The target was thioredoxin, a small redox protein, from an unclassified Streptomyces. Its binding site was made mostly of loops, bordered by helices and a little strand.

Target sequence: MALLTVTDVSFDTEVLHASGPVALLFWAEWAGAAKLVRAHLETVSDEYADRLTPAVLDIDQNPGTLPRYEETAIPVLMFFRDGAVAGKRVGAQSEGQIREFLDSLL

Starting nanobody: EVQLVESGGGLVQAGGSLRLSCAASGSTLRTILARWYRQAPGKQRELVASIDSGGEATYVDSVKGRFTISRDNAENTLYLQMNSLKPEDTAVYYCWDGRNGADNLIYWGQGTQVTVSS

Folding the sequences together gives this model.
């Protein structure tokens, strides 16, 4: 149910060195599309709880992580496996689009 | 494509002042927020000041009353006036611009060094 909160300090440990896949959403309170995708990820996350860790990172308070991946847009949903980005979705996503994205990578 | 270029950094004695500038190229007419962040050696990057499209400014507590963020829309330039500088203000200062659209876009400058000696 609750999404894992990732910070600039915890990113390497909680995402790059995680034992399983992590679906990490980069979002901010001022970005309407990002808030919608966060809500959609919260809704679908229980379906995936035993196969991946759903997570969020607030780019306003944690500005150091997204630039490592050269992304200039939010929302960005990144799928991490074994310390590497296996896939990403940029922009608004429906619940169905999130399911399709996660299913394609699991 | 938007590029942000900071200037005005340098070495200054404690109690002194500096004015940072951030010139934007390309379009920023849809900017939601403009901000200054800073990163001291060995520390995480932190928000310093923010100004919205209506001119409302906010600041982290450690700089309130000493720093002033402002924007000149005609010159497409963001400023940070830094007064009463302290050694703990030493950092690389980054300009940041958040632009609304179908995908909300974020742009960073490359940073300018500010060093405050005691």
């Amino acid at each position: 149910m609750a999404l894992l909160t990732v910070t600039d300090v915890s990113f390497d440990t909680e995402v790059l060195h995680a034992s399983g896949p992590v679906a990490l959403l980069f979002w901010a309170e001022w970005a309407g599309a990002a808030k919608l995708v966060r809500a959609h990820l919260e809704t679908v996350s229980d379906e995936y709880a035993d196969r991946l860790t759903p997570a969020v990172l607030d780019i306003d308070q944690n500005p150091g992580t997204l630039p490592r991946y050269e992304e200039t847009a939010i929302p960005v949903l990144m799928f991490f496996r074994d310390g590497a980005v296996a896939g990403k979705r940029v922009g608004a996503q429906s619940e169905g689009q999130i399911r399709e994205f996660l299913d394609s990578l699991l | 494509e938007v590029q942000l270029v900071e200037s005005g950094g340098g070495l200054v004695q404690a109690g002194g002042s500096l004015r940072l500038s951030c010139a934007a190229s390309g379009s920023t007419l849809r900017t939601i927020l403009a901000r200054w962040y800073r990163q001291a050696p060995g520390k995480q990057r932190e928000l310093v000041a923010s100004i919205d499209s209506g001119g409302e400014a906010t600041y982290v507590d450690s700089v309130k009353g000493r720093f002033t963020i402002s924007r000149d829309n005609a010159e497409n330039t963001l400023y940070l006036q830094m007064n009463s500088l302290k050694p703990e203000d030493t950092a690389v200062y980054y300009c940041w611009d958040g632009r609304n659209g179908a995908d909300n876009l974020i742009y960073w400058g490359q940073g300018t060094q500010v060093t405050v000696s005691s």

Numbering runs sequentially along each chain, not by an antibody scheme. All structures and binding changes here were computed, and none was measured at the bench.

In the starting model, the nanobody's I32 and L33 in CDR1 and W96, N104 and I106 in CDR3 gathered around target W30. Binder residues 104 and 106 made main-chain hydrogen bonds with target I74 and T72, respectively. Binder R35 formed a salt bridge with target D60, while framework residues Y37, R45 and W108 rested against target P63.

The first round, G98→D/N104→H/L105→G, was predicted to lower affinity sharply. Binder G98 had grazed target W30, N104 had lain against target W30 and A31, and L105 had covered target A73. The variant could not be placed reliably on the target, and the damage could not be assigned to one substitution.

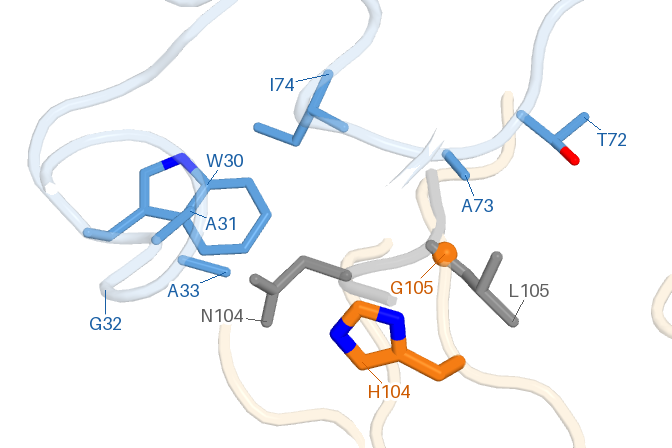
N104→H and L105→G overlaid on the earlier pose near target W30, A31, A73 and I74, with old side chains gray, new ones orange and target residues blue. In every panel, a dashed line is a polar contact in that particular model; the text goes by what most predictions agree on, which may be fewer bonds.

Given I32→F/R35→N/W96→Y, the nanobody was expected to bind far worse. No dependable complex emerged, but asparagine could not have kept the salt bridge to target D60, and two neighbours of target W30 had changed shape at once.

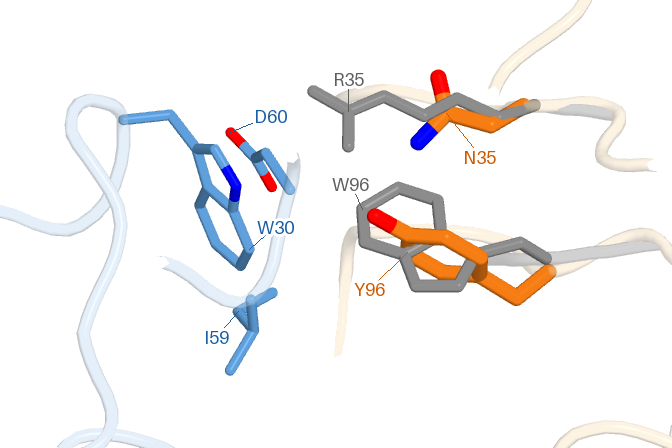
W96→Y and R35→N overlaid on the earlier pose, with target W30, I59 and D60.

The N100→L/N104→Y/I106→L variant was predicted to bind more strongly and became the baseline. Y104 kept the main-chain bond, extended its packing to target A33 and I74, and hydrogen-bonded to the backbone of target G32. L106 added packing against target T72, while position 100 made no lasting contact either way. The broader CDR3 fit plausibly outweighed two lost framework contacts, Q44 with target D8 and W108 with target P67.

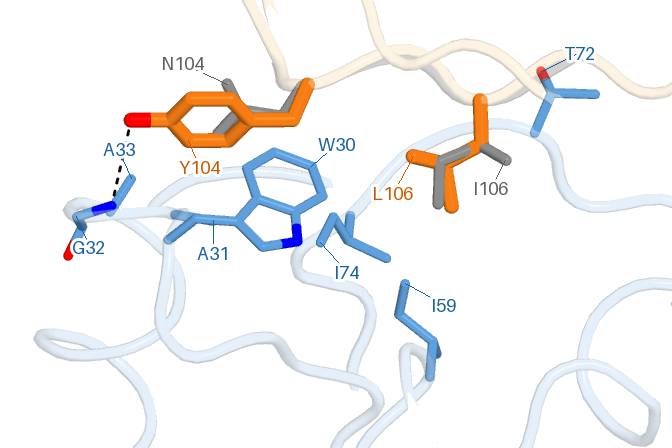
N104→Y and I106→L among target W30, A31, G32, A33, I59, T72 and I74.

In round four, the A34→L mutant was modelled as binding far less avidly than the baseline. The alanine had no stable contact with the target and the mutant had no trustworthy placement, so the contacts offered no explanation.

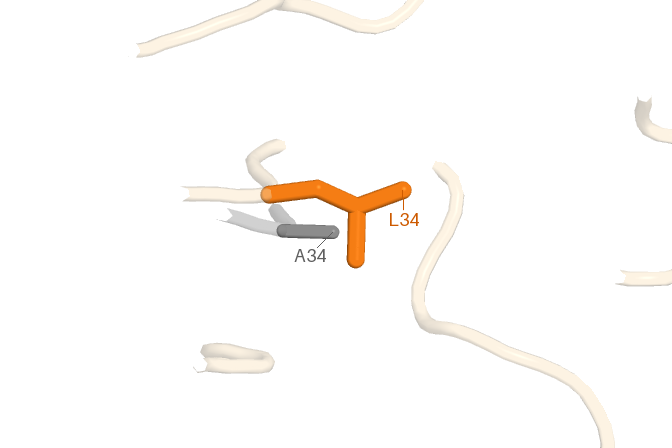
A34→L, with no target residue near enough to draw.

The computed verdict on G98→A was improved binding, and it was carried forward. Glycine had made no consistent contact in the baseline, whereas alanine packed against target W30. The methyl group probably filled a small gap beside the indole, and may also have stiffened the loop.

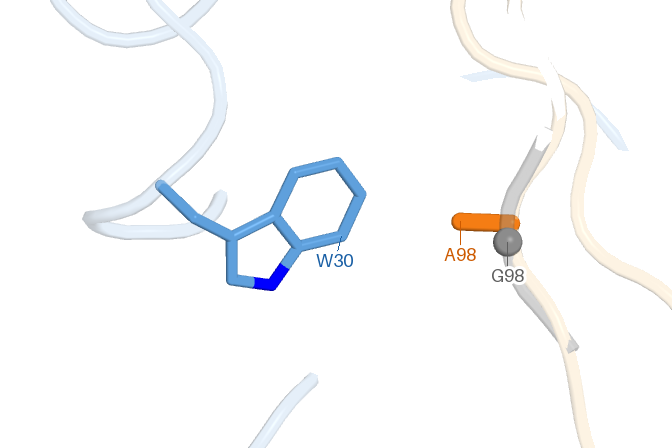
G98→A beside target W30.

Round six, A34→L/D103→N, was predicted to enhance affinity, and both substitutions entered the baseline. The contacts did not show why: binder position 34 still had no steady partner, and N103, like the aspartate, only brushed target A73, I74 and V90 to A92. Since A34→L had fared so badly earlier, its effect may have depended on A98 or N103, or been offset by the removal of the charge.

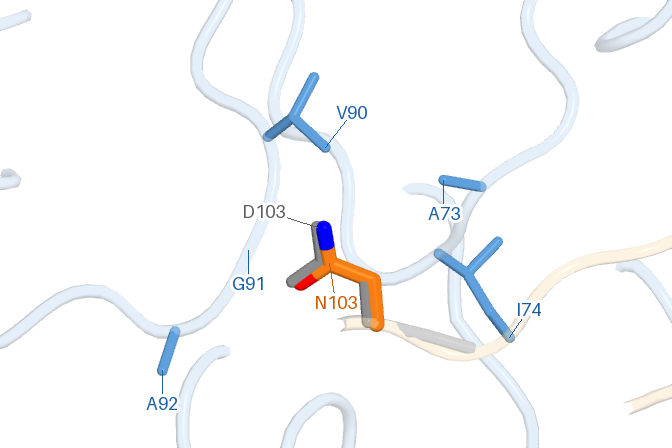
D103→N near target A73, I74, V90, G91 and A92.

With L33→Y, the nanobody was expected to bind worse. Tyrosine met target W30 as leucine had, but binder R35 lost its packing against target D60. The larger ring may have nudged the neighbouring part of the interface.

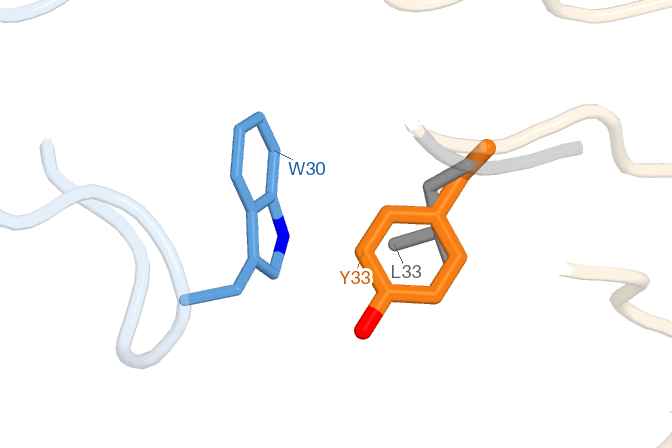
L33→Y beside target W30.

The Y104→S/L105→Y/L106→I variant was predicted to bind less strongly. Serine retained the main-chain bond but gave up target A31, A33 and the hydrogen bond to G32. I106 lost packing against target T72, while Y105 simply took over the contact with target A73. A smaller contact surface was the likely cost.

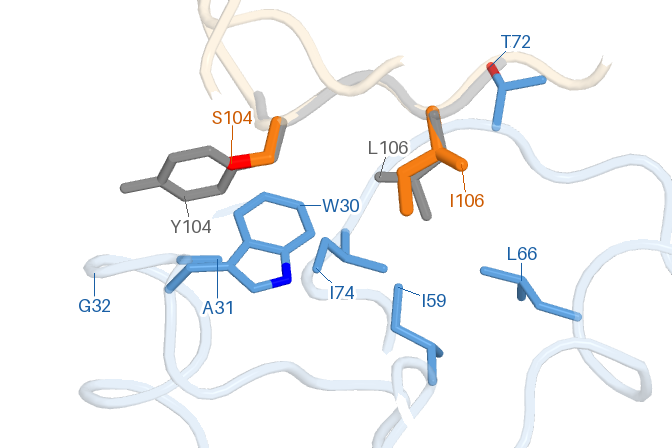
Y104→S and L106→I with target W30, A31, G32, I59, T72 and I74.

The W96→A/Y104→R/L106→I mutant was computed to bind far less avidly than the baseline. It had no credible bound arrangement. All three original side chains had touched target W30, and removing two aromatic residues probably dismantled much of its enclosure.

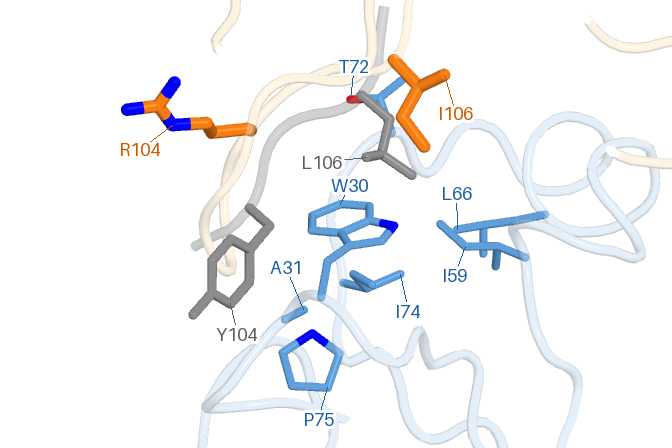
Y104→R and L106→I with target W30, A31, I59, T72 and I74.

For L34→R/A57→T/L106→F, the prediction was greatly reduced binding. F106 kept the main-chain bond to target T72 but traded target W30 and I74 for L66 and A73, as though the ring did not fit where leucine had sat. Binder positions 34 and 57 remained without steady contacts, although an arginine at 34 could have disturbed the nanobody itself.

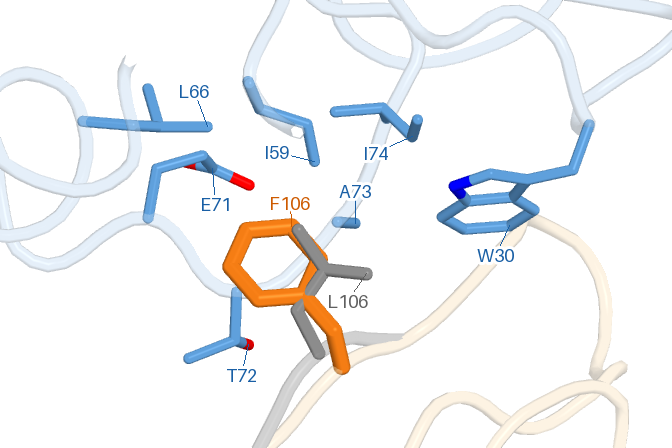
L106→F among target W30, I59, L66, T72, A73 and I74.

Round eleven, L33→I, was predicted to roughly preserve affinity, and the baseline stayed as it was. Isoleucine still lay against target W30. Binder I32 lost touch with that tryptophan, and Y104 with target A33, suggesting that neither contact was essential.

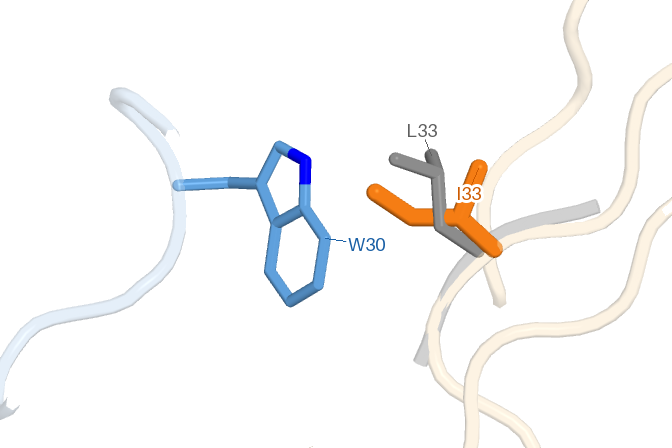
L33→I beside target W30.

Given L33→M/Y104→F/L106→T, the nanobody was expected to bind much worse. M33 still reached target W30, but F104, lacking the hydroxyl, lost the bond to target G32 and the packing on target A33 and I74. T106 gained a hydrogen bond to the target's T72 backbone yet packed only against W30. The extra polar bond apparently could not repay those losses.

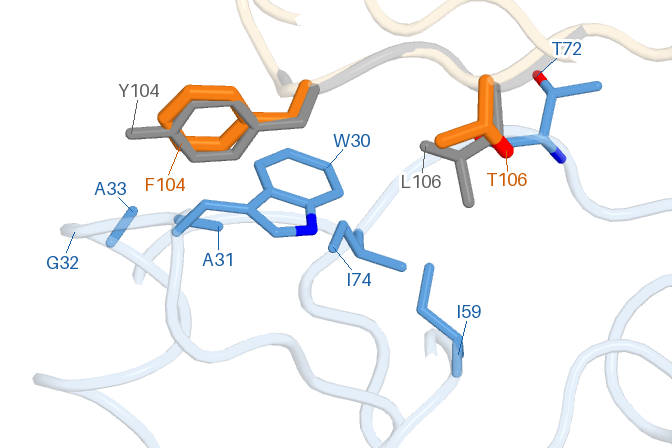
Y104→F and L106→T with target W30, G32, A33, I59, T72 and I74.

The L33→I/N103→T/Y104→D variant was predicted to bind far less strongly, and its position on the target was uncertain. L33→I alone had been neutral and N103 had only skimmed the surface. Suspicion therefore fell on exchanging a well-packed ring for a carboxylate beside nonpolar target residues, though T103 could have contributed.

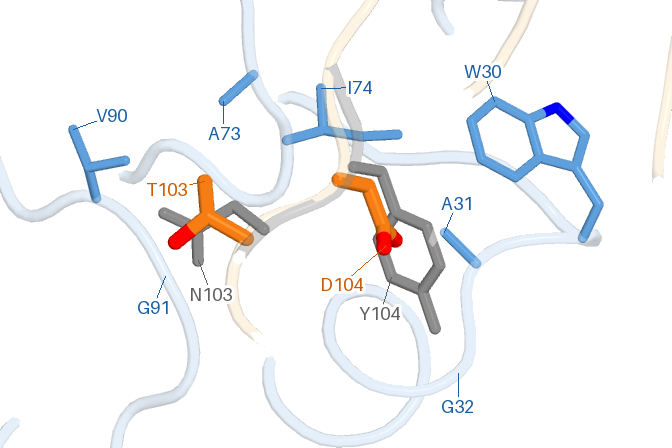
Y104→D and N103→T near target W30, A31, G32, A73, I74 and V90.

The R35→K/Y104→I/L106→M mutant was modelled as much less avid than the baseline. Lysine kept the salt bridge to target D60 without arginine's packing. I104 lost target A31, G32 and A33, and M106 left target W30 and I59 to lie against A73 and I74. Framework Q44 also parted from target V9, so the interface seemed to loosen in several places.

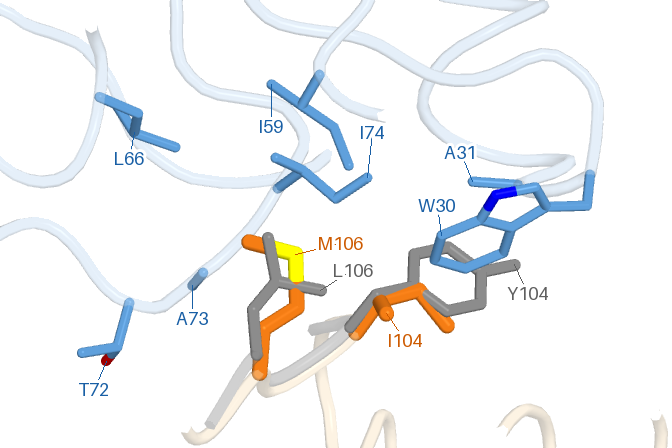
Y104→I and L106→M with target W30, A31, I59, T72, A73 and I74.

The computed verdict on L106→M alone was reduced binding. Methionine kept the main-chain bond and the contacts with target W30, I59 and I74, but packed against A73 instead of T72. Hydrophobicity alone seemed insufficient, and leucine's branched, less flexible side chain probably fitted better.

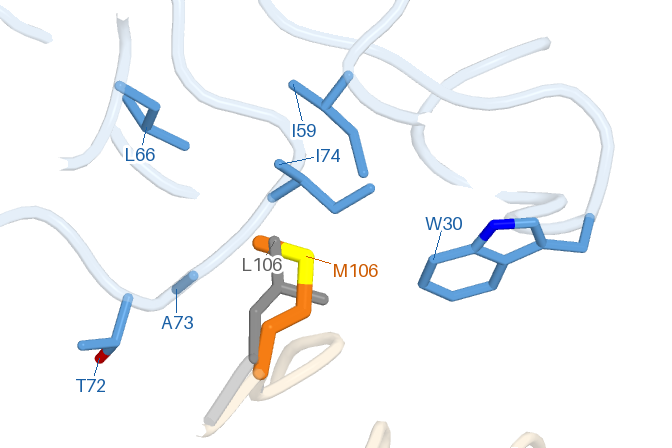
L106→M among target W30, I59, T72, A73 and I74.

Round sixteen, L33→I/A57→T, was predicted to leave affinity about level and was not kept. I33 again held target W30 while binder I32 lost it, and position 57 in CDR2 had no persistent contact before or after.

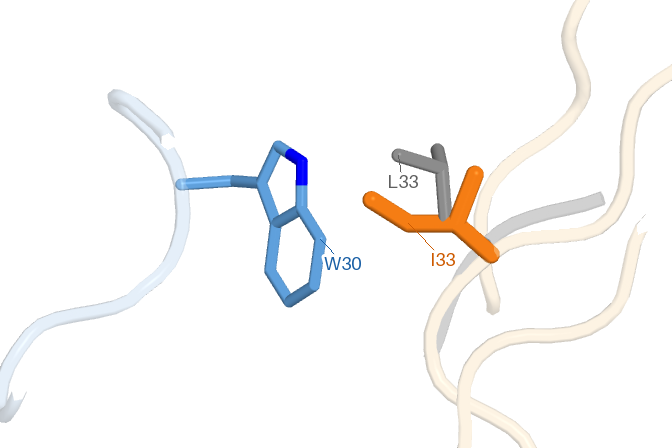
L33→I next to target W30.

With A98→N/Y104→L, the nanobody was expected to bind far worse, and no reliable complex was obtained. Asparagine may have been too large or polar for alanine's place against target W30, while leucine had no hydroxyl to offer target G32.

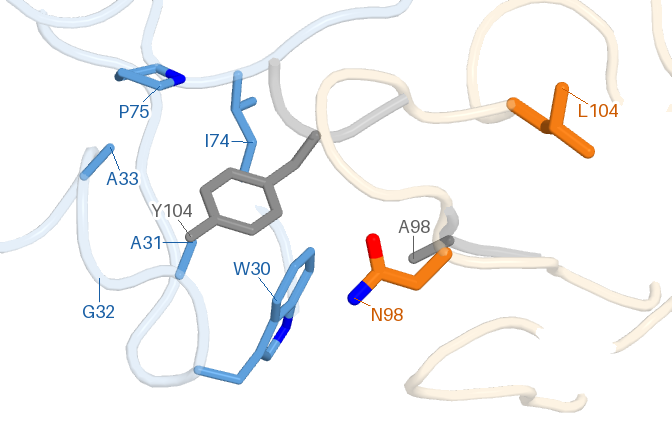
Y104→L and A98→N overlaid on the earlier pose, with target W30, A31, G32, A33 and I74.

The A57→T variant was predicted to bind about as strongly as the baseline and was not adopted. Neither side chain engaged the target steadily, consistent with a position outside the interface.

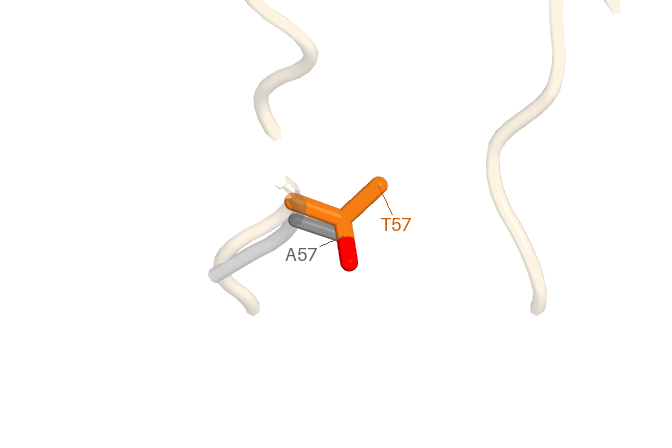
A57→T, with no target residue close enough to show.

The R35→K/Y104→R mutant was computed to bind far less avidly than the baseline. It could not be positioned with confidence. It altered the partner of target D60 and replaced the ring lying on target W30 and I74 with a flexible, charged chain, either of which could have hurt.

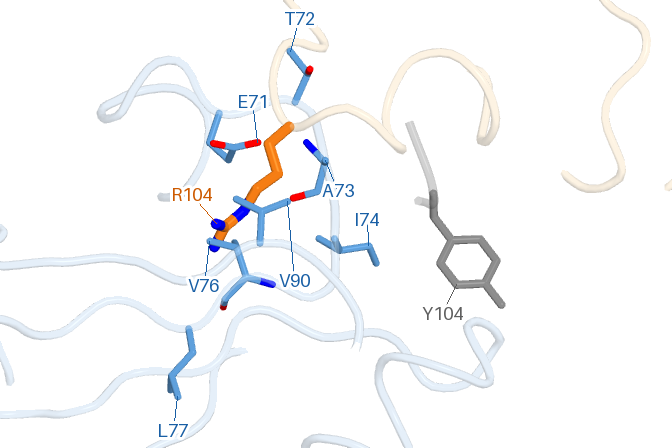
Y104→R overlaid on the earlier pose, near target E71, T72, A73, I74 and V90.

The best design was thus the one from round six, carrying A34→L/G98→A/N100→L/D103→N/N104→Y/I106→L. It was predicted to bind far better than the starting nanobody, with a confidently modelled interface.

Final sequence: EVQLVESGGGLVQAGGSLRLSCAASGSTLRTILLRWYRQAPGKQRELVASIDSGGEATYVDSVKGRFTISRDNAENTLYLQMNSLKPEDTAVYYCWDARLGANYLLYWGQGTQVTVSS

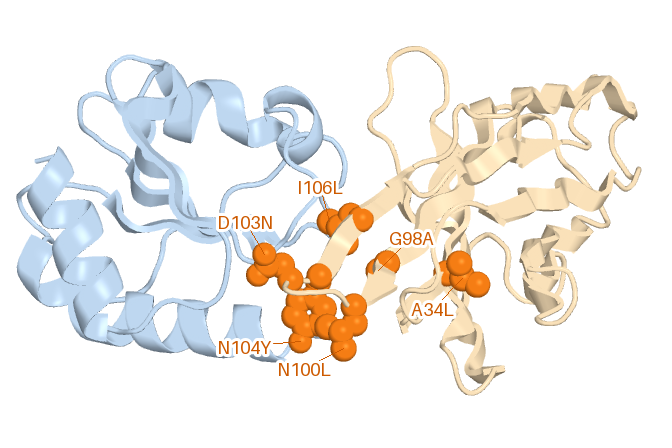
The final complex, with the target pale blue, the nanobody pale orange and side chains that differ from the start as orange spheres.

The predictions favored a binder that enclosed target W30 in closely fitting nonpolar side chains: W96, a small alanine at 98, and leucine or isoleucine rather than tyrosine at 33. They favored CDR3 main-chain pairing with target T72 and I74, with tyrosine at 104 supplying both a ring and a hydrogen bond to target G32, and leucine at 106 lying against target W30, I59 and I74. Binder R35 on target D60 and the framework on target P63 completed the interface. Position 57 tolerated threonine, while the roles of binder positions 34, 100 and 103 remained unexplained.

The substitutions to avoid, on these predictions, were those that replaced the binder's Y104, reshaped L106, or gave up W96 or R35. Of those four positions only 106 was changed on its own, so the case for the others rested on combined substitutions and their modelled contacts.